The target was a DUF3846 domain-containing protein from Bacillales.

Target sequence, possibly a single domain: MITVLIKHPHEDVAPIQIKDTDDVTRLVGGDFEVLADDRLDGVSLLVNEDLRGVAANNFPVTTDGFLDWVYGPCVFVKADGTSLTDEDMEKIRKYLASHV

Starting antibody Fv, numbered sequentially along each of VH and VL: VH: QVQLVESGGGVVRPGRSLRLSCAASGFTFSKYEMNWVRQAPGKGLEWVAYIRKRGYRIYYRDSVKGRFTISRDDSKNTLYLQMNSLRTEDTAVYYCARAIDRFLTPFFQRKPSDVWGLGTTVTVSS VL: DIVMTQSPLSLSVTPGEPASISCRSSQSLLYNSVLILLDWYLQKPGHSPQLLIYLASNRFSGVPDRFSGSGSGTEYTLKISRVEAEDVGVYYCMQRVKFPYTFGQGTKLEIK

Computed backbone of the complex, before any changes:
């Protein structure tokens, strides 16, 4: 079990425990892709890219200098696969609050 | 068995076009990132282009931007490289390469390539 | 672009002896604070490249344990504890931190 954050469109991010990648697949509603944002170091964003243009816009991301959107649910994980710390969770909340 | 087979190489004059194909078999092609990598005669490996699952993100080396187009047809399990305005420096063996499955690694992106094709030769000469 | 510099560019090894190949990058290969996006590939004569090591130190499936990778920052090493005849070919390091992905020049390993 590791601690991660789930973010639904129009909702505050919330902590949740996951056991494995099957839990992520259930949380995002299908096969997921791994993204990173240039402004959020040490964290990976797990998203269902089949929801692109179909599900609600969640929040903007910047990858390799390219602006994009997360569509539908996003799971935030520590990139090394360990639990998010309180410091990590605060960093993610500040990142989401920045409205970029 | 997992396999990648490139085709469409040949000898052409500068300024002409070629379309490379990479036929995939033995795995679910649509779930994998793909790359094109080339190797000039007697030289080292040089990355050319990357395409994400579903084709939602594409990157090129600068020397081919605007001339080459990477694409995929997941219904045909095929990766493509359309090469326009070919130059003599594009002469190389072209490999398609499959990125490793995410299941084998922690949560990271930009995966290494675990399966490579046999290559197809492109020669651009006057 | 991140420049990858290998040394030596060629080496000749007696069977059963160790070999060591260095790779230096023009900038750190640490990505997302925790991942070292450095791979090693072997291209045997007449063959396509094959993955040996990923994330600097992880052996890919089926790679013998005589191969090991190490390093951090801008300096990386591939070691072969006892070279065998099947190890001949050209070894490449590669970074995946920034596009374009870049390879070292290659190191040709031969048997004396």

Every structure and binding outcome here is a prediction from a modelled interface, not a measurement.

## Step 1: VH 107

The replacement VH F107V shortened a CDR-H3 residue that had rested against target T21, L46, V77 and G81 while its backbone hydrogen-bonded to target S44. Should this change be made, the prediction ran, recognition of the target would deteriorate. No reliable bound arrangement emerged, but valine was probably too small to span this largely nonpolar patch. The starting design remained the incumbent.

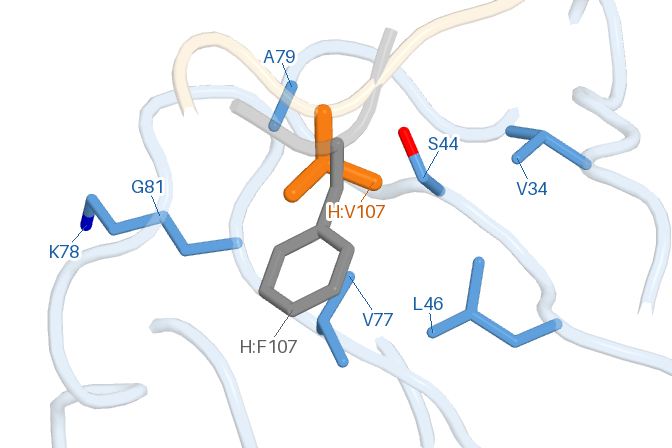
VH F107V is shown near target L46, V77 and G81, with the old side chain gray, the new one orange and target residues blue. Throughout, dashed lines are the polar contacts of just the one model drawn; some don't hold up in repeat predictions, and the text doesn't count them.

## Step 2: VH 56, 102 and 108

VH Y56L, R102F and F108S came together. The tyrosine had lain against target E49 and R52, the arginine had paired with target D31 and touched F32, and the phenylalanine had grazed target V34. Our model suggested that the set had little effect on recognition, and the incumbent stayed.

VH L56 kept both of the tyrosine's partners, VH F102 met target F32 and V34, and VH S108 remained peripheral. Added nonpolar contact, including that of VH R57 with target F66, may have offset the lost salt bridge.

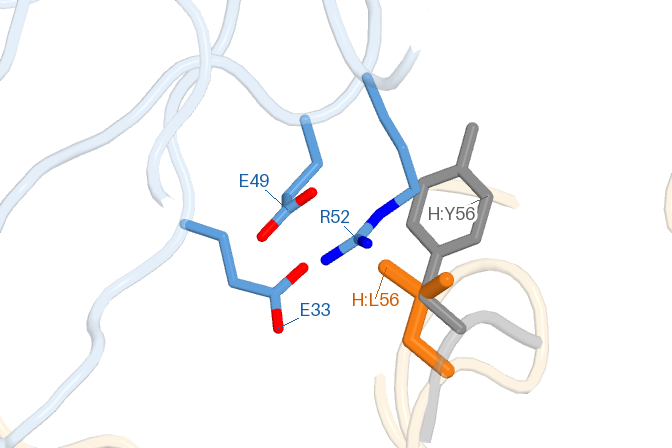
VH Y56L is shown beside target E33, E49 and R52.

## Step 3: VH 56, VL 32 and 99

VH Y56D, at the contact with target E49 and R52, was combined with VL N32I and F99Y. VL N32 had hydrogen-bonded to the backbone of target G42 and V43, whereas VL F99 had only brushed target D64. The predicted effect of these replacements was greatly weakened binding.

The complex could not be modelled with confidence. An aspartate near target E49 could have been repelled, and isoleucine lacks a hydrogen-bonding side chain, but neither explanation was tested alone.

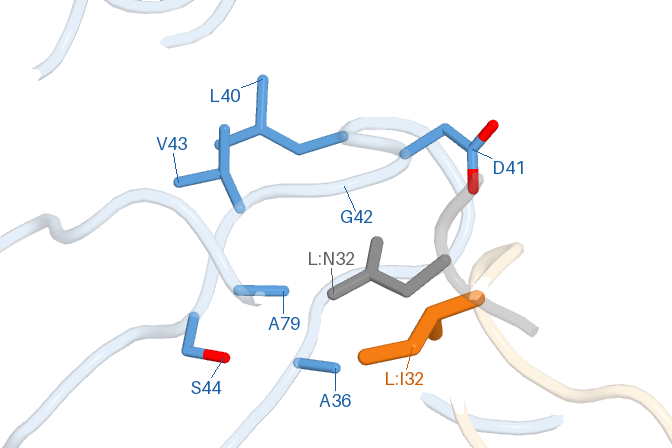
VL N32I is shown near target D41, G42 and V43.

## Step 4: VH 59 and 106, VL 32

This step joined VH Y59N and P106A with VL N32F. VH Y59 had hydrogen-bonded to target D64, VH P106 had lacked a steady partner, and VL N32 had held the target backbone at G42 and V43. Predicted binding by the variant trailed that of the incumbent.

The antibody docked differently, with VL F32 against target I18, T21, V24, L46 and V77. VH N59 made no lasting contact, and VH A106 skimmed target T25 and D31. The new ring may have competed for the patch that VH F107 had occupied.

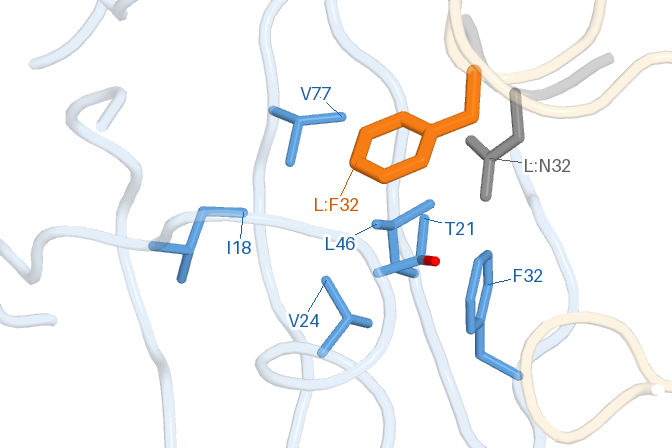
VL N32F is shown among target I18, T21, V24, L46 and V77, with the old binder laid onto the new pose.

## Step 5: VH 31

VH K31H altered a CDR-H1 lysine that had scarcely reached target D31. Should histidine take its place, recognition was expected to continue essentially unaltered. The ring settled against target D31, but this contact apparently mattered little, and the lysine was kept.

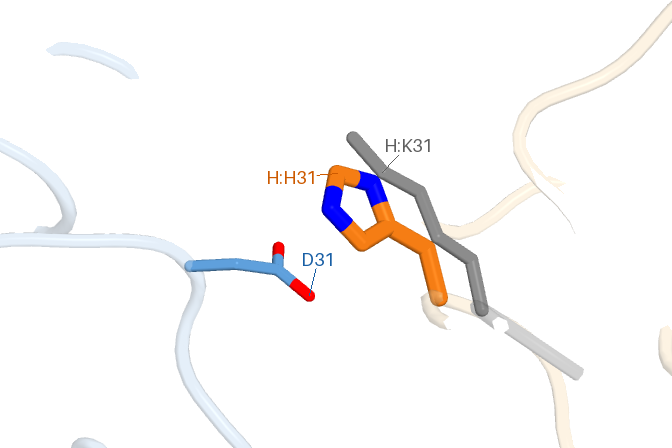
VH K31H is shown next to target D31.

## Step 6: VH 54 and 57, VL 34

VH R54H and R57A accompanied VL V34G. The arginines had formed salt bridges with target D50 and D68, respectively, although VH R57 also lay near the like-charged target R52. The valine had leaned on target A79 and D80. Our model suggested that the combination severely hindered recognition.

No dependable pose was obtained. Removing two favorable charges and a packing side chain plausibly stripped away too much support, though the share of each was unresolved.

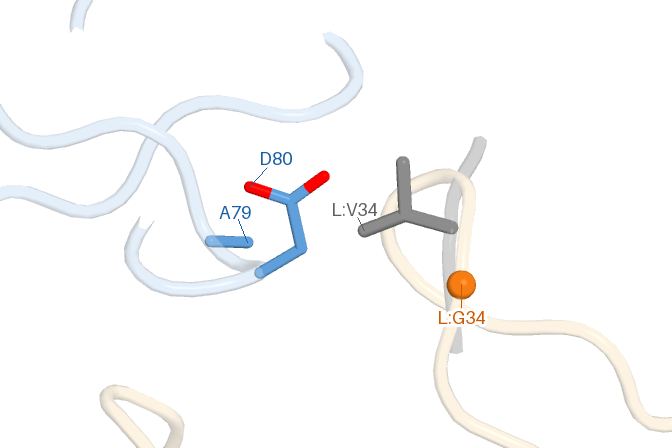
VL V34G is shown beside target A79 and D80.

## Step 7: VH 52

VH R52S put a small, neutral residue in place of a CDR-H2 arginine that had stood close to another positive charge, target R52. The computed effect of this single replacement was greatly strengthened binding, and the variant became the incumbent.

The serine itself only grazed target E33. Nearby, VH R54 gained a backbone hydrogen bond to target E33 and packed against target E33 and E49. Relief of repulsion and crowding probably let the loop seat more closely, outweighing the loss of salt bridges from VH K53 to target E33 and from VH R102 to target D31.

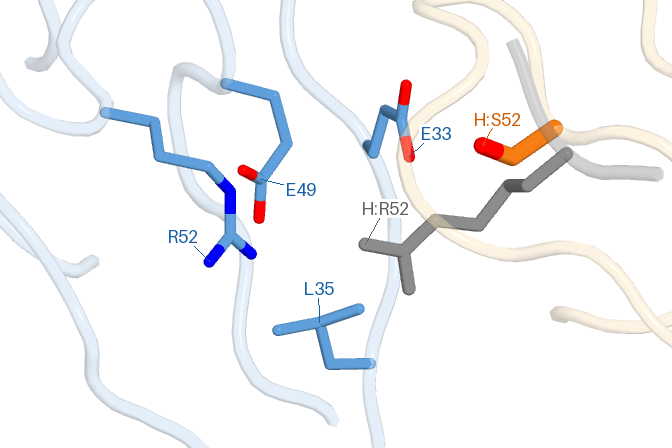
VH R52S is shown with target E33, L35, E49 and R52.

## Step 8: VH 105, VL 32

VH T105W enlarged a residue touching target G81, while VL N32Q lengthened the amide bonded to the backbone of target G42 and V43. Modelled binding by this variant surpassed that of the incumbent, and both replacements were carried forward.

VH W105 lay against target I2 and G81 and hydrogen-bonded to the latter's backbone. VL Q32 kept a bond to the target V43 backbone and packed against target G42 and A79, while VH F107 added contact with target F32. Longer reach at either site could have explained the gain.

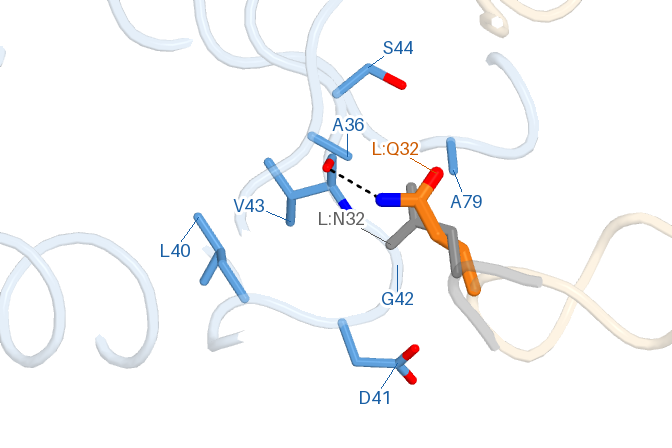
VL N32Q is shown near target G42, V43 and A79.

## Step 9: VH 56, VL 99

VH Y56W was paired with VL F99R. The tyrosine had covered target E49 and R52, and the phenylalanine had made glancing contact with target D64. Should both be replaced, recognition was predicted to deteriorate.

VL R99 formed a salt bridge with target D64, but VH W56 retained only target R52. Since VH R110 already paired with that aspartate, another arginine may have added too little to repay its desolvation and the lost packing.

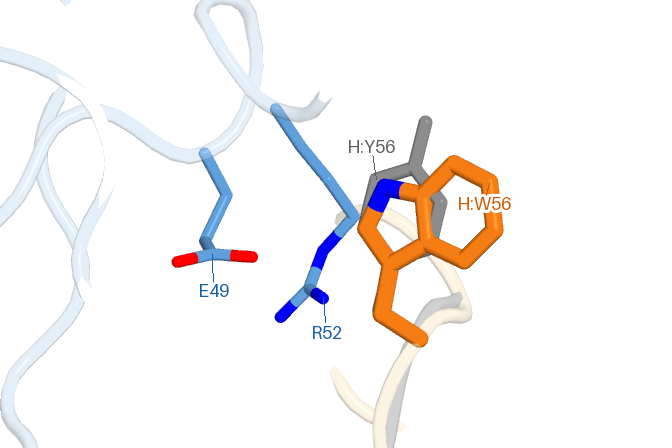
VH Y56W is shown beside target E49 and R52.

## Step 10: VH 107

VH F107W expanded the ring that now contacted target T21, V24, F32, L46 and V77. Our model suggested no appreciable effect on recognition, so phenylalanine stayed.

Tryptophan preserved the backbone hydrogen bond to target S44 and reached target I18 and G81 while giving up F32. Taken with the valine result, this implied that the patch needed a large hydrophobic group but accepted either ring.

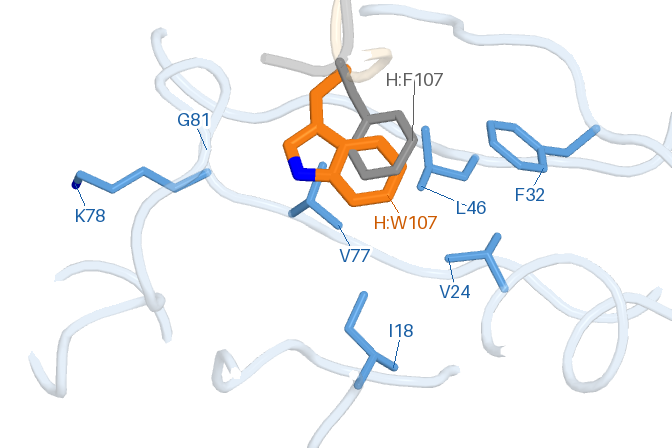
VH F107W is shown among target I18, V24, F32, L46 and V77.

## Step 11: VH 108 and 109, VL 35

VH F108I and Q109G were made alongside VL L35Y. VH Q109 had rested on target V34, VH F108 had barely reached it, and VL L35 had lacked any consistent contact. The predicted result was stronger binding, and all three entered the incumbent.

VL Y35 now packed against target D80. VH I108 and G109 touched the target only lightly, and contacts from VH W105 to target I2 and from VH F107 to target F32 lapsed. The tyrosine's contact or the glycine's backbone freedom may have helped, but the step did not separate them.

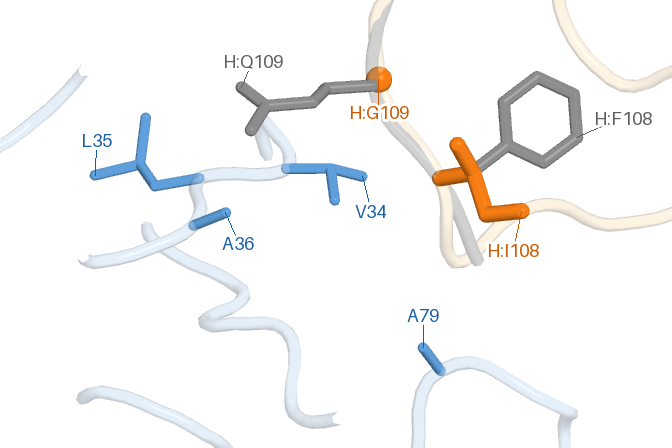
VH Q109G and F108I are shown near target V34, L35, A36 and A79.

## Step 12: VH 54

VH R54G removed a side chain that had paired with target D50 and lain along target E33 and E49. The residue's backbone had also hydrogen-bonded to target E33. Computed binding by the variant fell far behind that of the incumbent.

Glycine held none of these contacts. VH K53 also lost its packing against target E33, and that glutamate now lay near the like-charged VH E33. The arginine thus appeared to anchor CDR-H2 on an acidic surface.

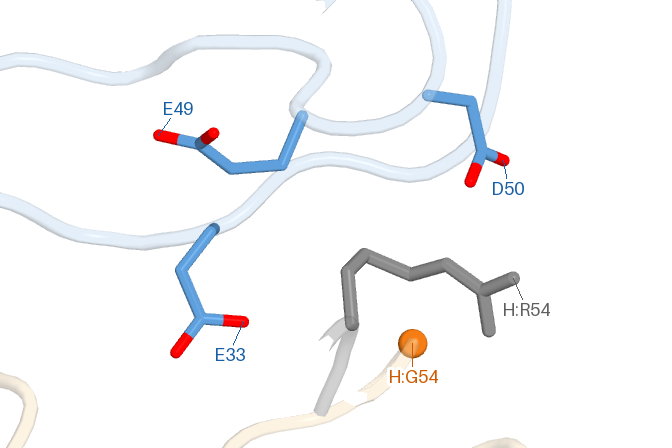
VH R54G is shown with target E33, E49 and D50.

## Step 13: VH 31, 59 and 109

VH K31R, Y59V and G109F were introduced together. The lysine and glycine had merely brushed target D31 and V34, respectively, whereas the tyrosine had hydrogen-bonded to target D64 and packed against it and target F66. Should all three be made, recognition was expected to decline.

VH F109 spread over target V34, L35, A36 and T63, but VH R31 and V59 found no steady partners, and VL Q32 lost a hydrogen bond to the target G42 backbone. The added packing probably could not make up for these losses.

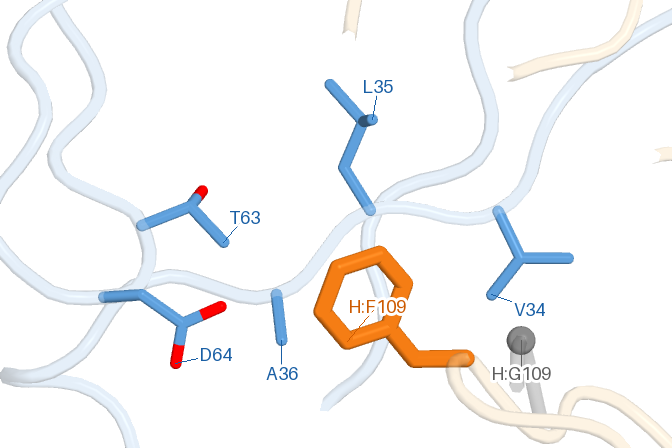
VH G109F is shown beside target V34, L35, A36 and T63.

## Step 14: VL 32 and 34

VL Q32I and V34T both altered CDR-L1. The glutamine had bonded to the backbone of target G42 and V43, and the valine had touched target D80. Our model suggested that the pair hindered recognition.

VL I32 still packed against target G42 and A79 and made a main-chain hydrogen bond to the former, while VL T34 met target A79 and D80. With local packing preserved, the missing amide was a likely cause, although VH P106 also lost contact with target T21.

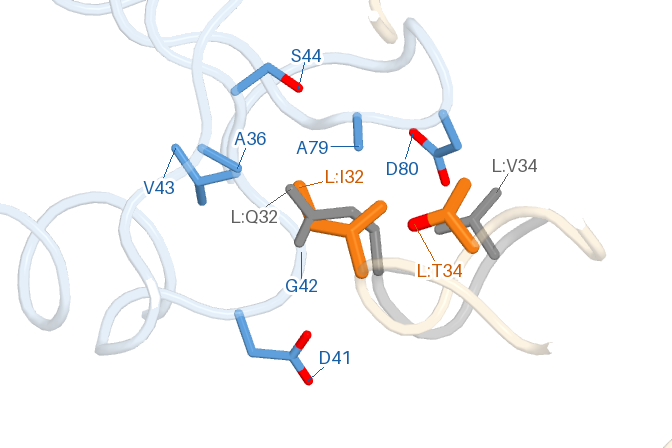
VL Q32I and V34T are shown near target G42, V43, A79 and D80.

## Step 15: VH 59 and 109

VH Y59N replaced the tyrosine engaged with target D64 and F66, and VH G109K lengthened the residue skirting target V34. The modelled effect of these replacements was weaker binding.

VH K109 packed against target V34 and L35, hydrogen-bonded to target T63 and formed a salt bridge with target D64. However, VH N59 hardly reached target F66, and VL Q32 again lost its bond to target G42. The tyrosine may have been worth more than the new contacts, or a side chain at VH 109 may have disturbed the fit.

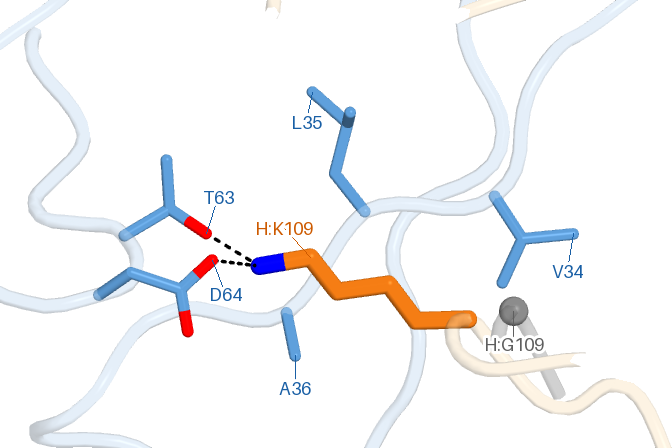
VH G109K is shown with target V34, L35, T63 and D64.

## Step 16: VH 54 and 110

VH R54Y and R110E replaced arginines that had formed salt bridges with target D50 and D64, respectively. Predicted binding by the variant trailed that of the incumbent by a wide margin.

VH Y54 still packed against target E33, E49 and D50, but offered the aspartate only a hydrogen bond. VH E110 had no stable contact, VH Y59 lost its bond to target D64, and VL Y35 left target D80. Removing one positive charge and reversing another probably spoiled the match to this acidic face.

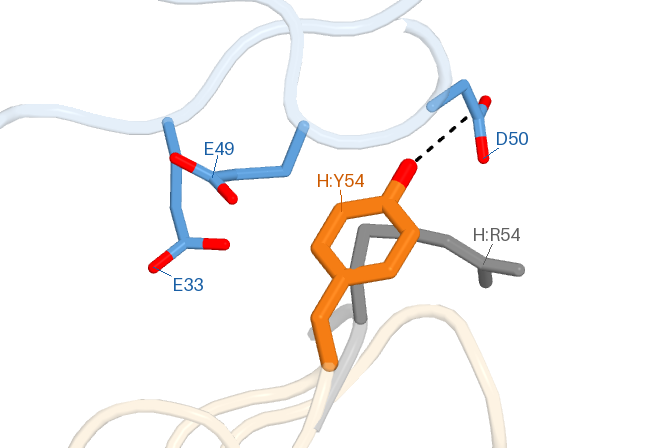
VH R54Y is shown beside target E33, E49 and D50.

## The final design and the target's preferences

The best design was the incumbent from step 11, carrying VH R52S, T105W, F108I and Q109G with VL N32Q and L35Y. Its interface was modelled with confidence, and its predicted binding far exceeded that of the start.

Final sequence: VH: QVQLVESGGGVVRPGRSLRLSCAASGFTFSKYEMNWVRQAPGKGLEWVAYISKRGYRIYYRDSVKGRFTISRDDSKNTLYLQMNSLRTEDTAVYYCARAIDRFLWPFIGRKPSDVWGLGTTVTVSS VL: DIVMTQSPLSLSVTPGEPASISCRSSQSLLYQSVYILLDWYLQKPGHSPQLLIYLASNRFSGVPDRFSGSGSGTEYTLKISRVEAEDVGVYYCMQRVKFPYTFGQGTKLEIK

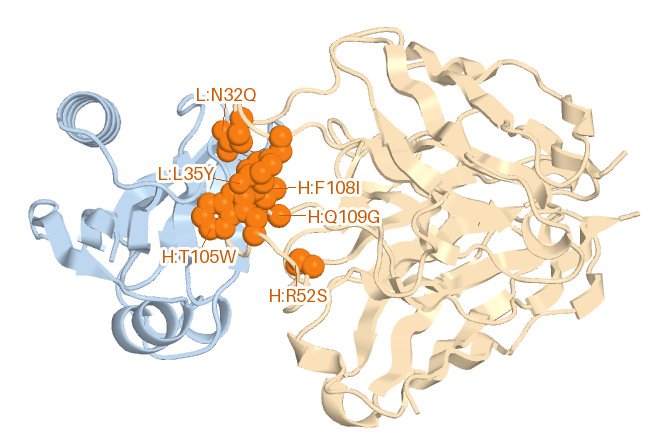
The whole final complex is shown with the target pale blue, the binder pale orange and side chains that differ from the start as orange spheres.

The predictions favored positive charge placed directly against the target's acids: VH K53 at D31, VH R54 at D50, VH R57 at E49 and D68, and VH R110 at D64. Of these, only VH R54 was tested alone, and its removal was very costly. At VH 52, close to target R52, small neutral serine was strongly preferred to arginine.

The patch around target T21, L46 and V77 favored a large aromatic residue at VH 107, with phenylalanine and tryptophan about equal. Less certainly, because the evidence came from combined replacements, the predictions favored tyrosine at VH 59 for target D64 and F66, and an amide at VL 32 for the target backbone at G42 and V43. The same caution applied to tryptophan at VH 105, glycine at VH 109 and tyrosine at VL 35, which joined VL V34 against target D80.

The changes to avoid were shrinking VH 107, stripping the arginines that faced acids and, more tentatively, replacing VH Y59 or making VL 32 hydrophobic. New contacts alone were a poor guide, since several variants gained packing or salt bridges and were still predicted to bind less well.